# Changing a minibinder against a plasmid stabilization protein

A tyrosine stands out on this target's mostly helical binding site, offering both an aromatic ring to pack against and a hydroxyl for hydrogen bonding. The target is a plasmid stabilization protein from Verrucomicrobiota, possibly just one domain of it, and the binder is a 63-residue miniprotein.

Target: MKLVFQREALEEYRDAAAHIAESSAQNSQLFIQRVEAAIAYVLQHPDSNIRGRHGTLRRKVHRQSHWLVYRRLPSDPETIEIIAIAHERRGEEYWEARFRPMEPPATPLK

Starting binder: MSERAKKVAEMLAKRGKISGAVFVDVAYDRIKKGKLKNMNKNGITLSKKEAKEVYDEFYRLMQ

Predicted structure:
Amino acid sequence: MKLVFQREALEEYRDAAAHIAESSAQNSQLFIQRVEAAIAYVLQHPDSNIRGRHGTLRRKVHRQSHWLVYRRLPSDPETIEIIAIAHERRGEEYWEARFRPMEPPATPLK
Amino acid sequence: MSERAKKVAEMLAKRGKISGAVFVDVAYDRIKKGKLKNMNKNGITLSKKEAKEVYDEFYRLMQ
């Protein structure tokens, strides 16, 4: 299985690790280790995790307040796309825009 | 390049390219900004000079 990150998911991953590092470099390293373990599990067991909206699945990052949100790419099901590393207090709405067909909410950019 | 820096870069490259990049980017950026004195990985403590060596070697291995 191949792995790709949506740009926003990779930025979110870096930002979470950097934020945790402000209090503890050790805790930031543990966070990265646990995210990697969750990714490794998903790559070995891509269909065994909790199903969500829009054909996504999610796996809890062990001992962290985050979920790994992913899908198998519709165009290439041998590829896992990481959509979000979502803090548990956030709703599903914030990452849905990352692949949702476009219906601009109020003000389309010109 | 120190042997310790080479060992750490190789460990990061084996582990997972994305997570290795996140680690080295966050740790080295904090060292460059003076927010972190040493890079620590798997019980190995690396100076600022060695942290740059890890960063450079990790990205060389990713080519």

Every structure and binding effect here is computed, not measured.

The binder's second helix makes most of the starting contacts. Its I18, S19 and V22 surround that tyrosine, the target's Y13. Further along, F23 lies on the target's Q29 and I32, V26 covers the target's A17 and A18, and D25 and R30 form salt bridges with the target's R14 and E22, respectively. Each trial changes the running best, initially this starting design.

## Trial 1: S19D/K35A/K41A

As for S19D/K35A/K41A, the binder ends up binding far worse in the prediction, with no reliable pose. Binder S19 normally hydrogen bonds to the target's Y13 and E36, and an aspartate there would plausibly repel the glutamate. K35A also removes a loop's salt bridge to target E22, while K41A shortens a strand residue that only grazes target Q29. The blame can't be divided, and all three are dropped.

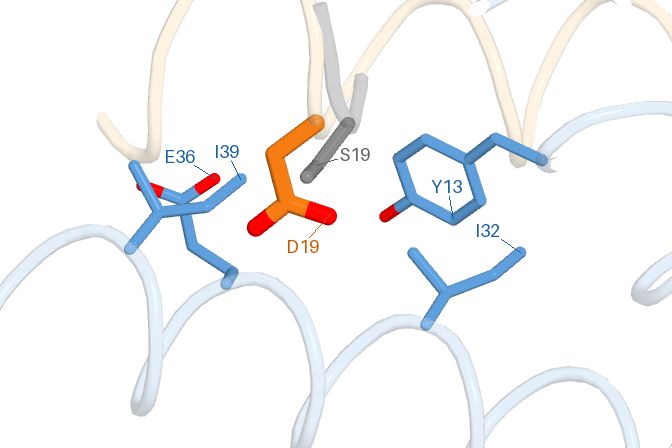
S19D overlaid on the earlier pose near target Y13 and E36, with the old side chain gray, the new one orange and target residues blue. These views use one predicted model apiece and draw its polar contacts as dashes; the text goes by what most predictions agree on, which may be fewer bonds.

## Trial 2: R15Q/S19F/K41T

The likely effect of R15Q/S19F/K41T is that binding gets far weaker, and no convincing complex emerges. Phenylalanine cannot make the serine's hydrogen bonds and may be too bulky between target Y13 and E36. That makes S19F a suspect, although the first helix also gives up R15, which rests on target Q33, and the peripheral K41 changes too. None is kept.

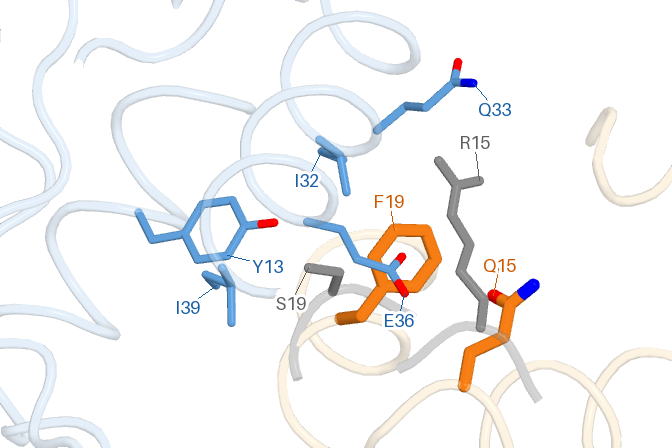
S19F and R15Q beside target Y13, Q33 and E36.

## Trial 3: V22T

Should V22T be adopted, the target is expected to be held far more weakly. Binder V22 packs against target Y13, R14 and I32, whereas the threonine variant finds no dependable pose. The two side chains have nearly the same shape, with a hydroxyl replacing a methyl, so the probable cost is burying a polar group in a greasy spot. Valine stays.

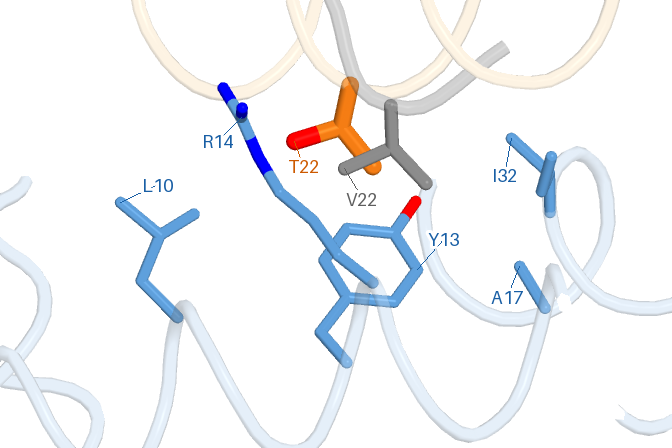
V22T among target Y13, R14 and I32.

## Trial 4: R15Q

With R15Q in place, predicted binding stays about level. The arginine's packing on target Q33 gives way to a light brush against target I32 and E36. That packing looks dispensable, which points to S19F or K41T in trial 2. The running best is unchanged.

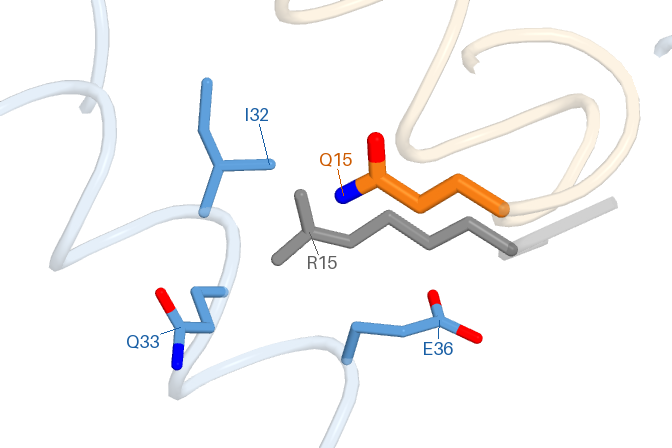
R15Q near target I32, Q33 and E36.

## Trial 5: G16P/V22I/R30K

G16P/V22I/R30K, applied to this binder, yields a far looser binder in the model. Loop residue P16 packs on target E36, which glycine only skimmed, and I22 keeps the valine's partners. Binder I18 and L36 even pick up target L10 and A25, respectively.

However, K30 merely rests on target A21, losing the arginine's hydrogen bond to that backbone and its salt bridge to target E22. Those losses could be responsible, as could crowding by isoleucine or strain from proline. The set is discarded.

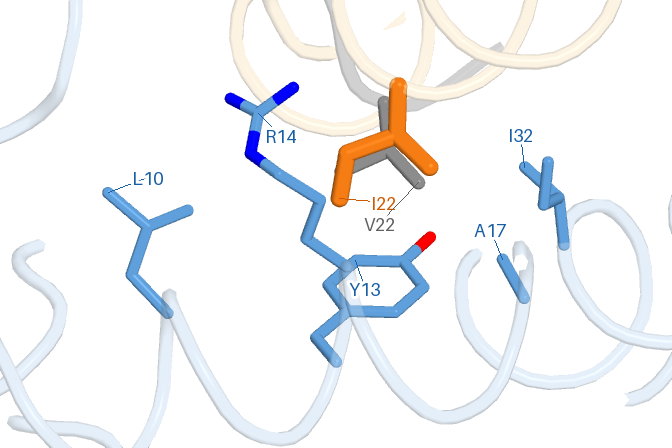
V22I with target L10, Y13, R14 and I32.

## Trial 6: K41Y

As for K41Y, the modelled binder ends up binding about as well as before. Lysine and tyrosine both just skim target Q29, so this strand position seems too peripheral for the ring to contribute much. The running best retains lysine.

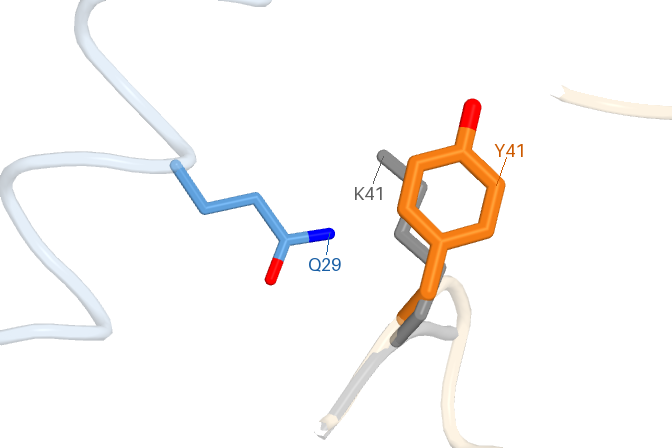
K41Y next to target Q29.

## Trial 7: A27M

The likely effect of A27M is that binding gets stronger. Alanine at this second-helix position has no steady partner, but methionine reaches target A25, S28 and Q29. The binder's loop residue L36 also settles onto target A25. A long, flexible, nonpolar side chain seems well suited to covering the surface that small alanine and serine leave open. A27M is carried forward.

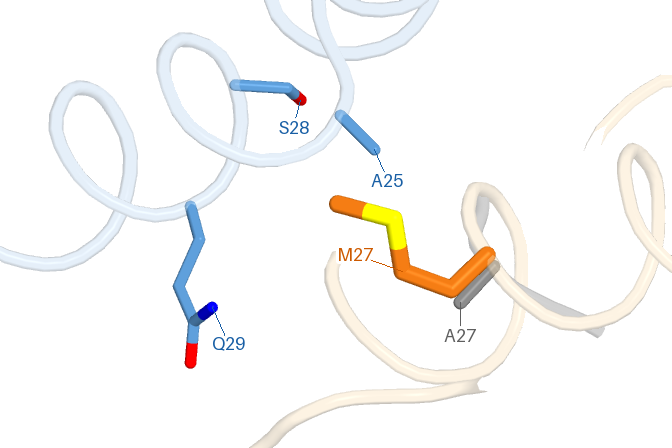
A27M alongside target A25, S28 and Q29.

## Trial 8: I18V/K41Y

Should I18V/K41Y be adopted, the model has the target held more tightly. Binder V18 keeps the isoleucine's packing on target F5 and Y13 and adds L109, near the target's C-terminus. Y41 still only grazes target Q29. Since K41Y alone made little difference on the starting design, the smaller valine is the likelier contributor, perhaps fitting more easily against the aromatic rings. Both changes join the running best.

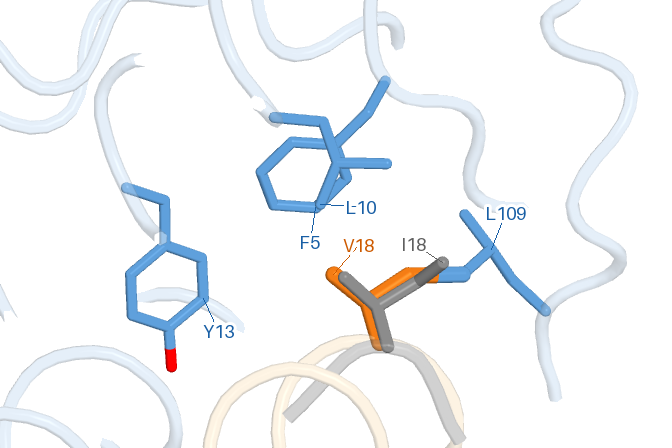
I18V with target F5, Y13 and L109.

## Trial 9: V18G/D25L/V26M

With V18G/D25L/V26M in place, predicted binding falls steeply and no credible pose remains. Glycine removes the side chain that sits on target F5, Y13 and L109, and tends to destabilize a helix. Leucine cannot replace the aspartate's salt bridge to target R14, and methionine may be too long where valine lies against target A17 and A18. Any of these could be enough, and none is retained.

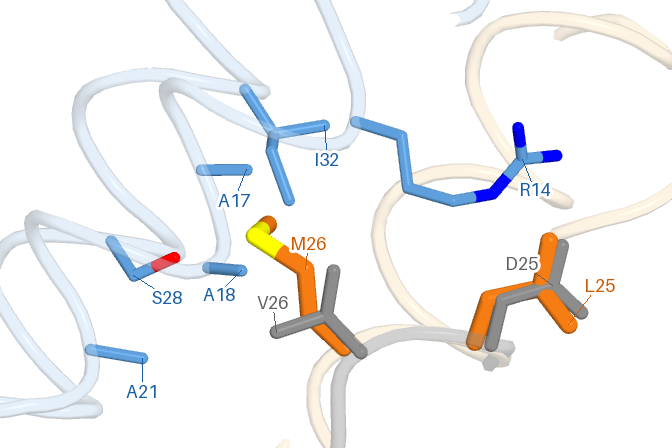
V26M and D25L overlaid on the earlier pose near target R14, A17 and A18.

## Trial 10: V22N/F23W

V22N/F23W, applied to this binder, is predicted to yield a far looser binder, again lacking a trustworthy pose. Asparagine puts a polar amide where valine packs on target Y13 and I32, echoing V22T. Tryptophan may also overfill the phenylalanine's place on target Q29 and I32, but it isn't tested alone. Both are dropped.

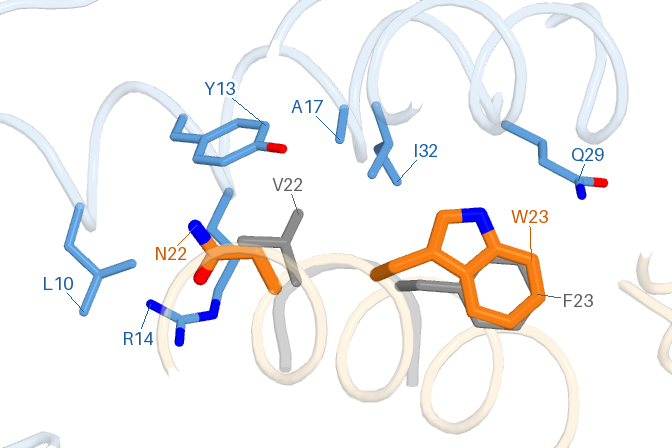
V22N and F23W overlaid on the earlier pose near target Y13, Q29 and I32.

## Trial 11: L36V/Y41Q

As for L36V/Y41Q, the binder ends up with far worse computed binding. The shorter valine no longer holds the loop's contact with target A25, and binder M27 loses target S28. Q41 skims target Q29 just as tyrosine did. The contacts suggest that leucine's reach matters, though Y41Q can't be cleared. The running best stands.

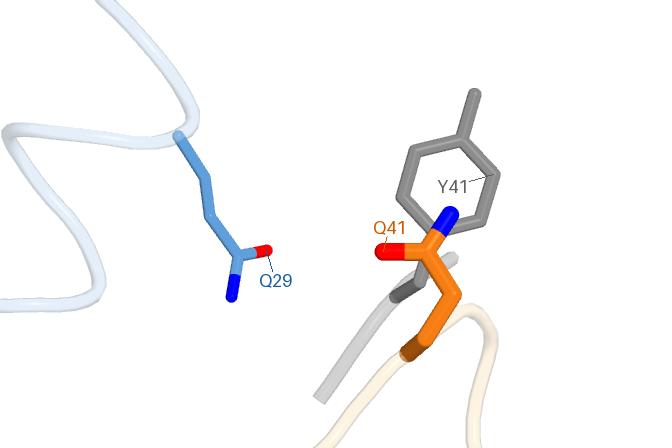
Y41Q beside target Q29.

## Trial 12: K14Q/V22Y/N42F

The likely effect of K14Q/V22Y/N42F is that binding gets far weaker, with no well-defined complex. Binder K14, in the first helix, has no steady target contact, and loop residue N42 hardly reaches target Q29. Suspicion therefore falls mainly on V22Y, which puts a large ring in the valine's place against target Y13 and I32. Nothing is carried forward.

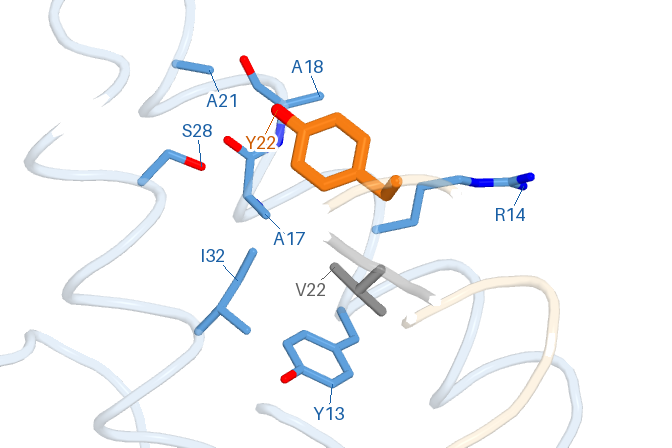
V22Y among target Y13, R14, A17 and I32.

## Trial 13: V18Q/V22Y

Should V18Q/V22Y be adopted, the target is predicted to be held far more weakly. The pose is again unreliable. Glutamine brings a polar group to the hydrophobic patch of target F5, Y13 and L109, while tyrosine repeats the possible crowding at binder position 22. Their effects can't be separated, and both valines stay.

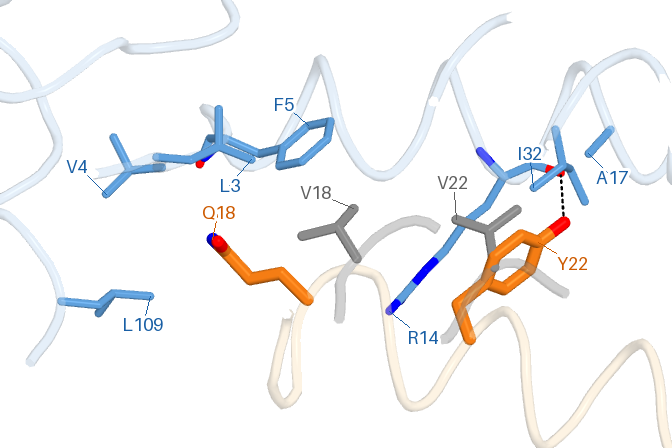
V22Y and V18Q near target F5, R14, I32 and L109.

## Trial 14: K17F/R30M/L36E

With K17F/R30M/L36E in place, modelled binding falls. Binder K17, in the second helix, packs on target L109 and K110, whereas F17 has no steady partner. Binder M30 and E36 keep their predecessors' packing on target A21 and A25, respectively.

Elsewhere, binder V18 loses target L109 and S19 loses its hydrogen bond to target E36. Those losses may outweigh the contacts regained by binder V22, M27 and K35 with target R14, Q29 and E22, respectively. The set is not kept.

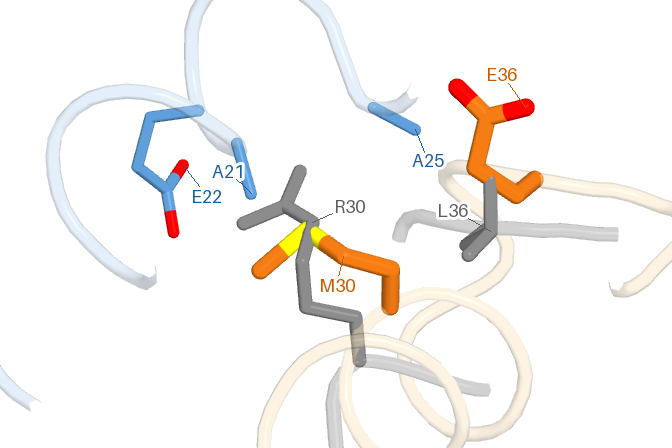
R30M and L36E near target A21, E22 and A25.

## Trial 15: A13F/R15K/F23Y

A13F/R15K/F23Y, applied to this binder, yields a tighter binder in the prediction. Binder position 13, in the first helix, makes no steady target contact before or after. K15 packs on target E36 instead of Q33, placing a positive side chain by an acidic one. Y23 preserves the ring's packing on target Q29 and I32, while binder V22 regains target R14 and M27 regains target Q29. The interface may simply be seated better, but no single change can take the credit. All three are carried forward.

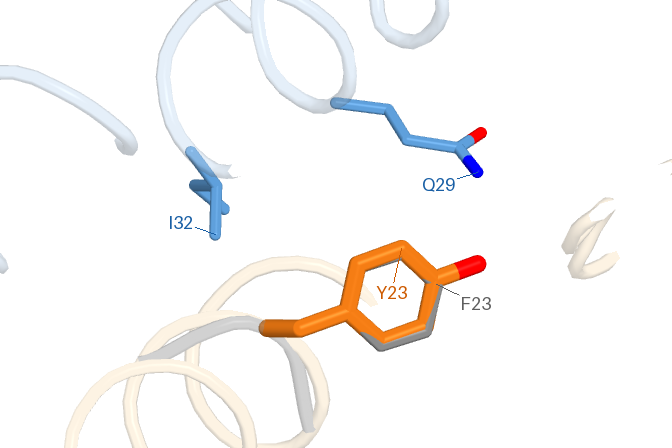
F23Y against target Q29 and I32.

## Trial 16: L36F

As for L36F, the binder is expected to end up binding worse. Phenylalanine fails to keep the leucine's contact with target A25, and binder M27 comes away from target A25, S28 and Q29. Together with the valine variant, this suggests that the loop residue's shape helps seat the methionine, and hydrophobicity alone isn't enough. Leucine stays.

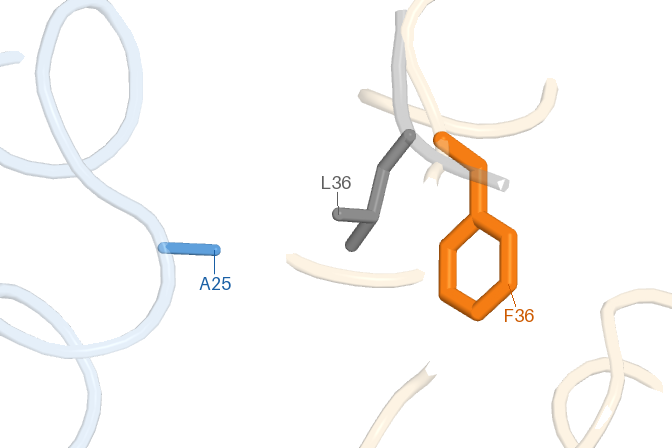
L36F near target A25.

## Trial 17: M27N/R30K

The likely effect of M27N/R30K is that binding gets far weaker. The shorter, polar asparagine only brushes target A25, giving up the methionine's spread across A25, S28 and Q29. Binder K15 also loses target E36. This time K30 keeps the arginine's packing and backbone hydrogen bond at target A21, so M27N looks the likelier cause, although both R30K variants fare badly. Neither change is kept.

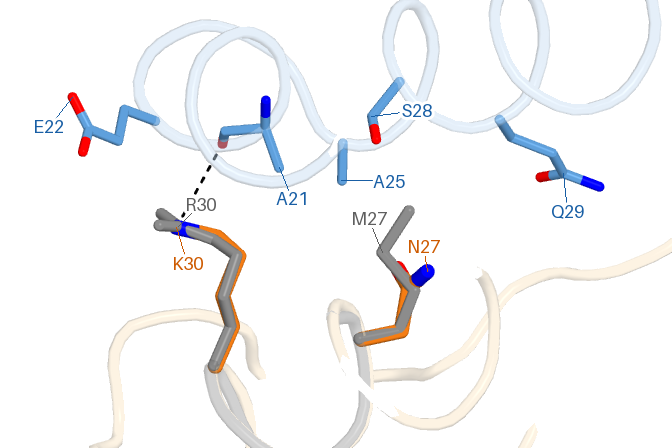
R30K and M27N by target A21, A25, S28 and Q29.

## Trial 18: E50D

Should E50D be adopted, the target is expected to be held about equally tightly. This third-helix position has no steady target contact with either residue, and the charge is conserved. The running best keeps glutamate.

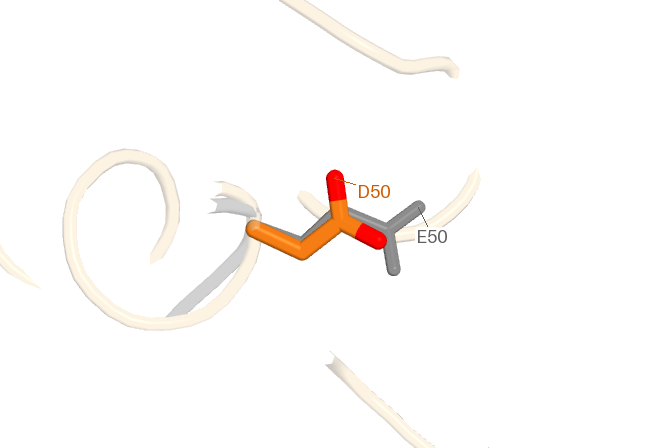
Close-up of E50D, with no target residue near enough to be drawn.

## What the predictions favor

The best design overall comes from trial 15 and carries A13F/R15K/I18V/F23Y/A27M/K41Y. It has a confidently modelled interface and is predicted to bind far better than the starting design.

Final binder: MSERAKKVAEMLFKKGKVSGAVYVDVMYDRIKKGKLKNMNYNGITLSKKEAKEVYDEFYRLMQ

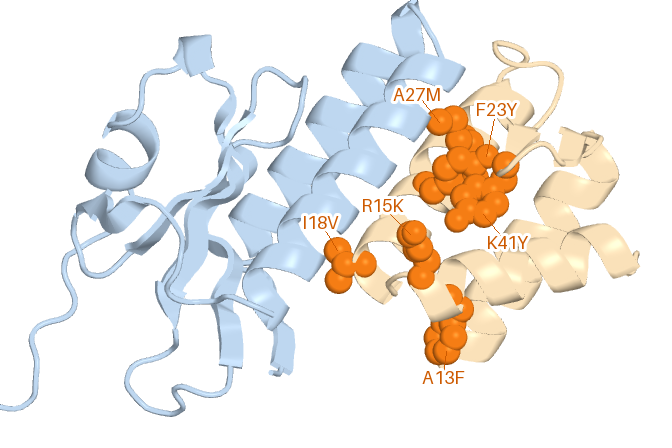
The whole final complex, with the target pale blue, the binder pale orange and side chains that differ from the start shown as orange spheres.

The predictions favor a helix presenting compact hydrophobic side chains: binder V18 on target F5 and Y13, V22 on target Y13, R14 and I32, and V26 on target A17 and A18. Beside them, they favor a phenylalanine or tyrosine at binder position 23, over target Q29 and I32. The clearest single gain is the long, nonpolar M27 across target A25, S28 and Q29, apparently supported by the binder's L36.

The favored polar side chains have specific partners. The binder's small S19 hydrogen bonds to target Y13 and E36, with K15 also resting on that glutamate. Binder D25 pairs with target R14, and R30 hydrogen bonds to the backbone of target A21.

The predictions argue most directly against polarity at binder position 22 and an aromatic ring at 36. On the weaker evidence of combined changes, they also disfavor extra bulk at 22, acidic or bulky residues at 19, glycine or glutamine at 18, and a short polar side chain at 27.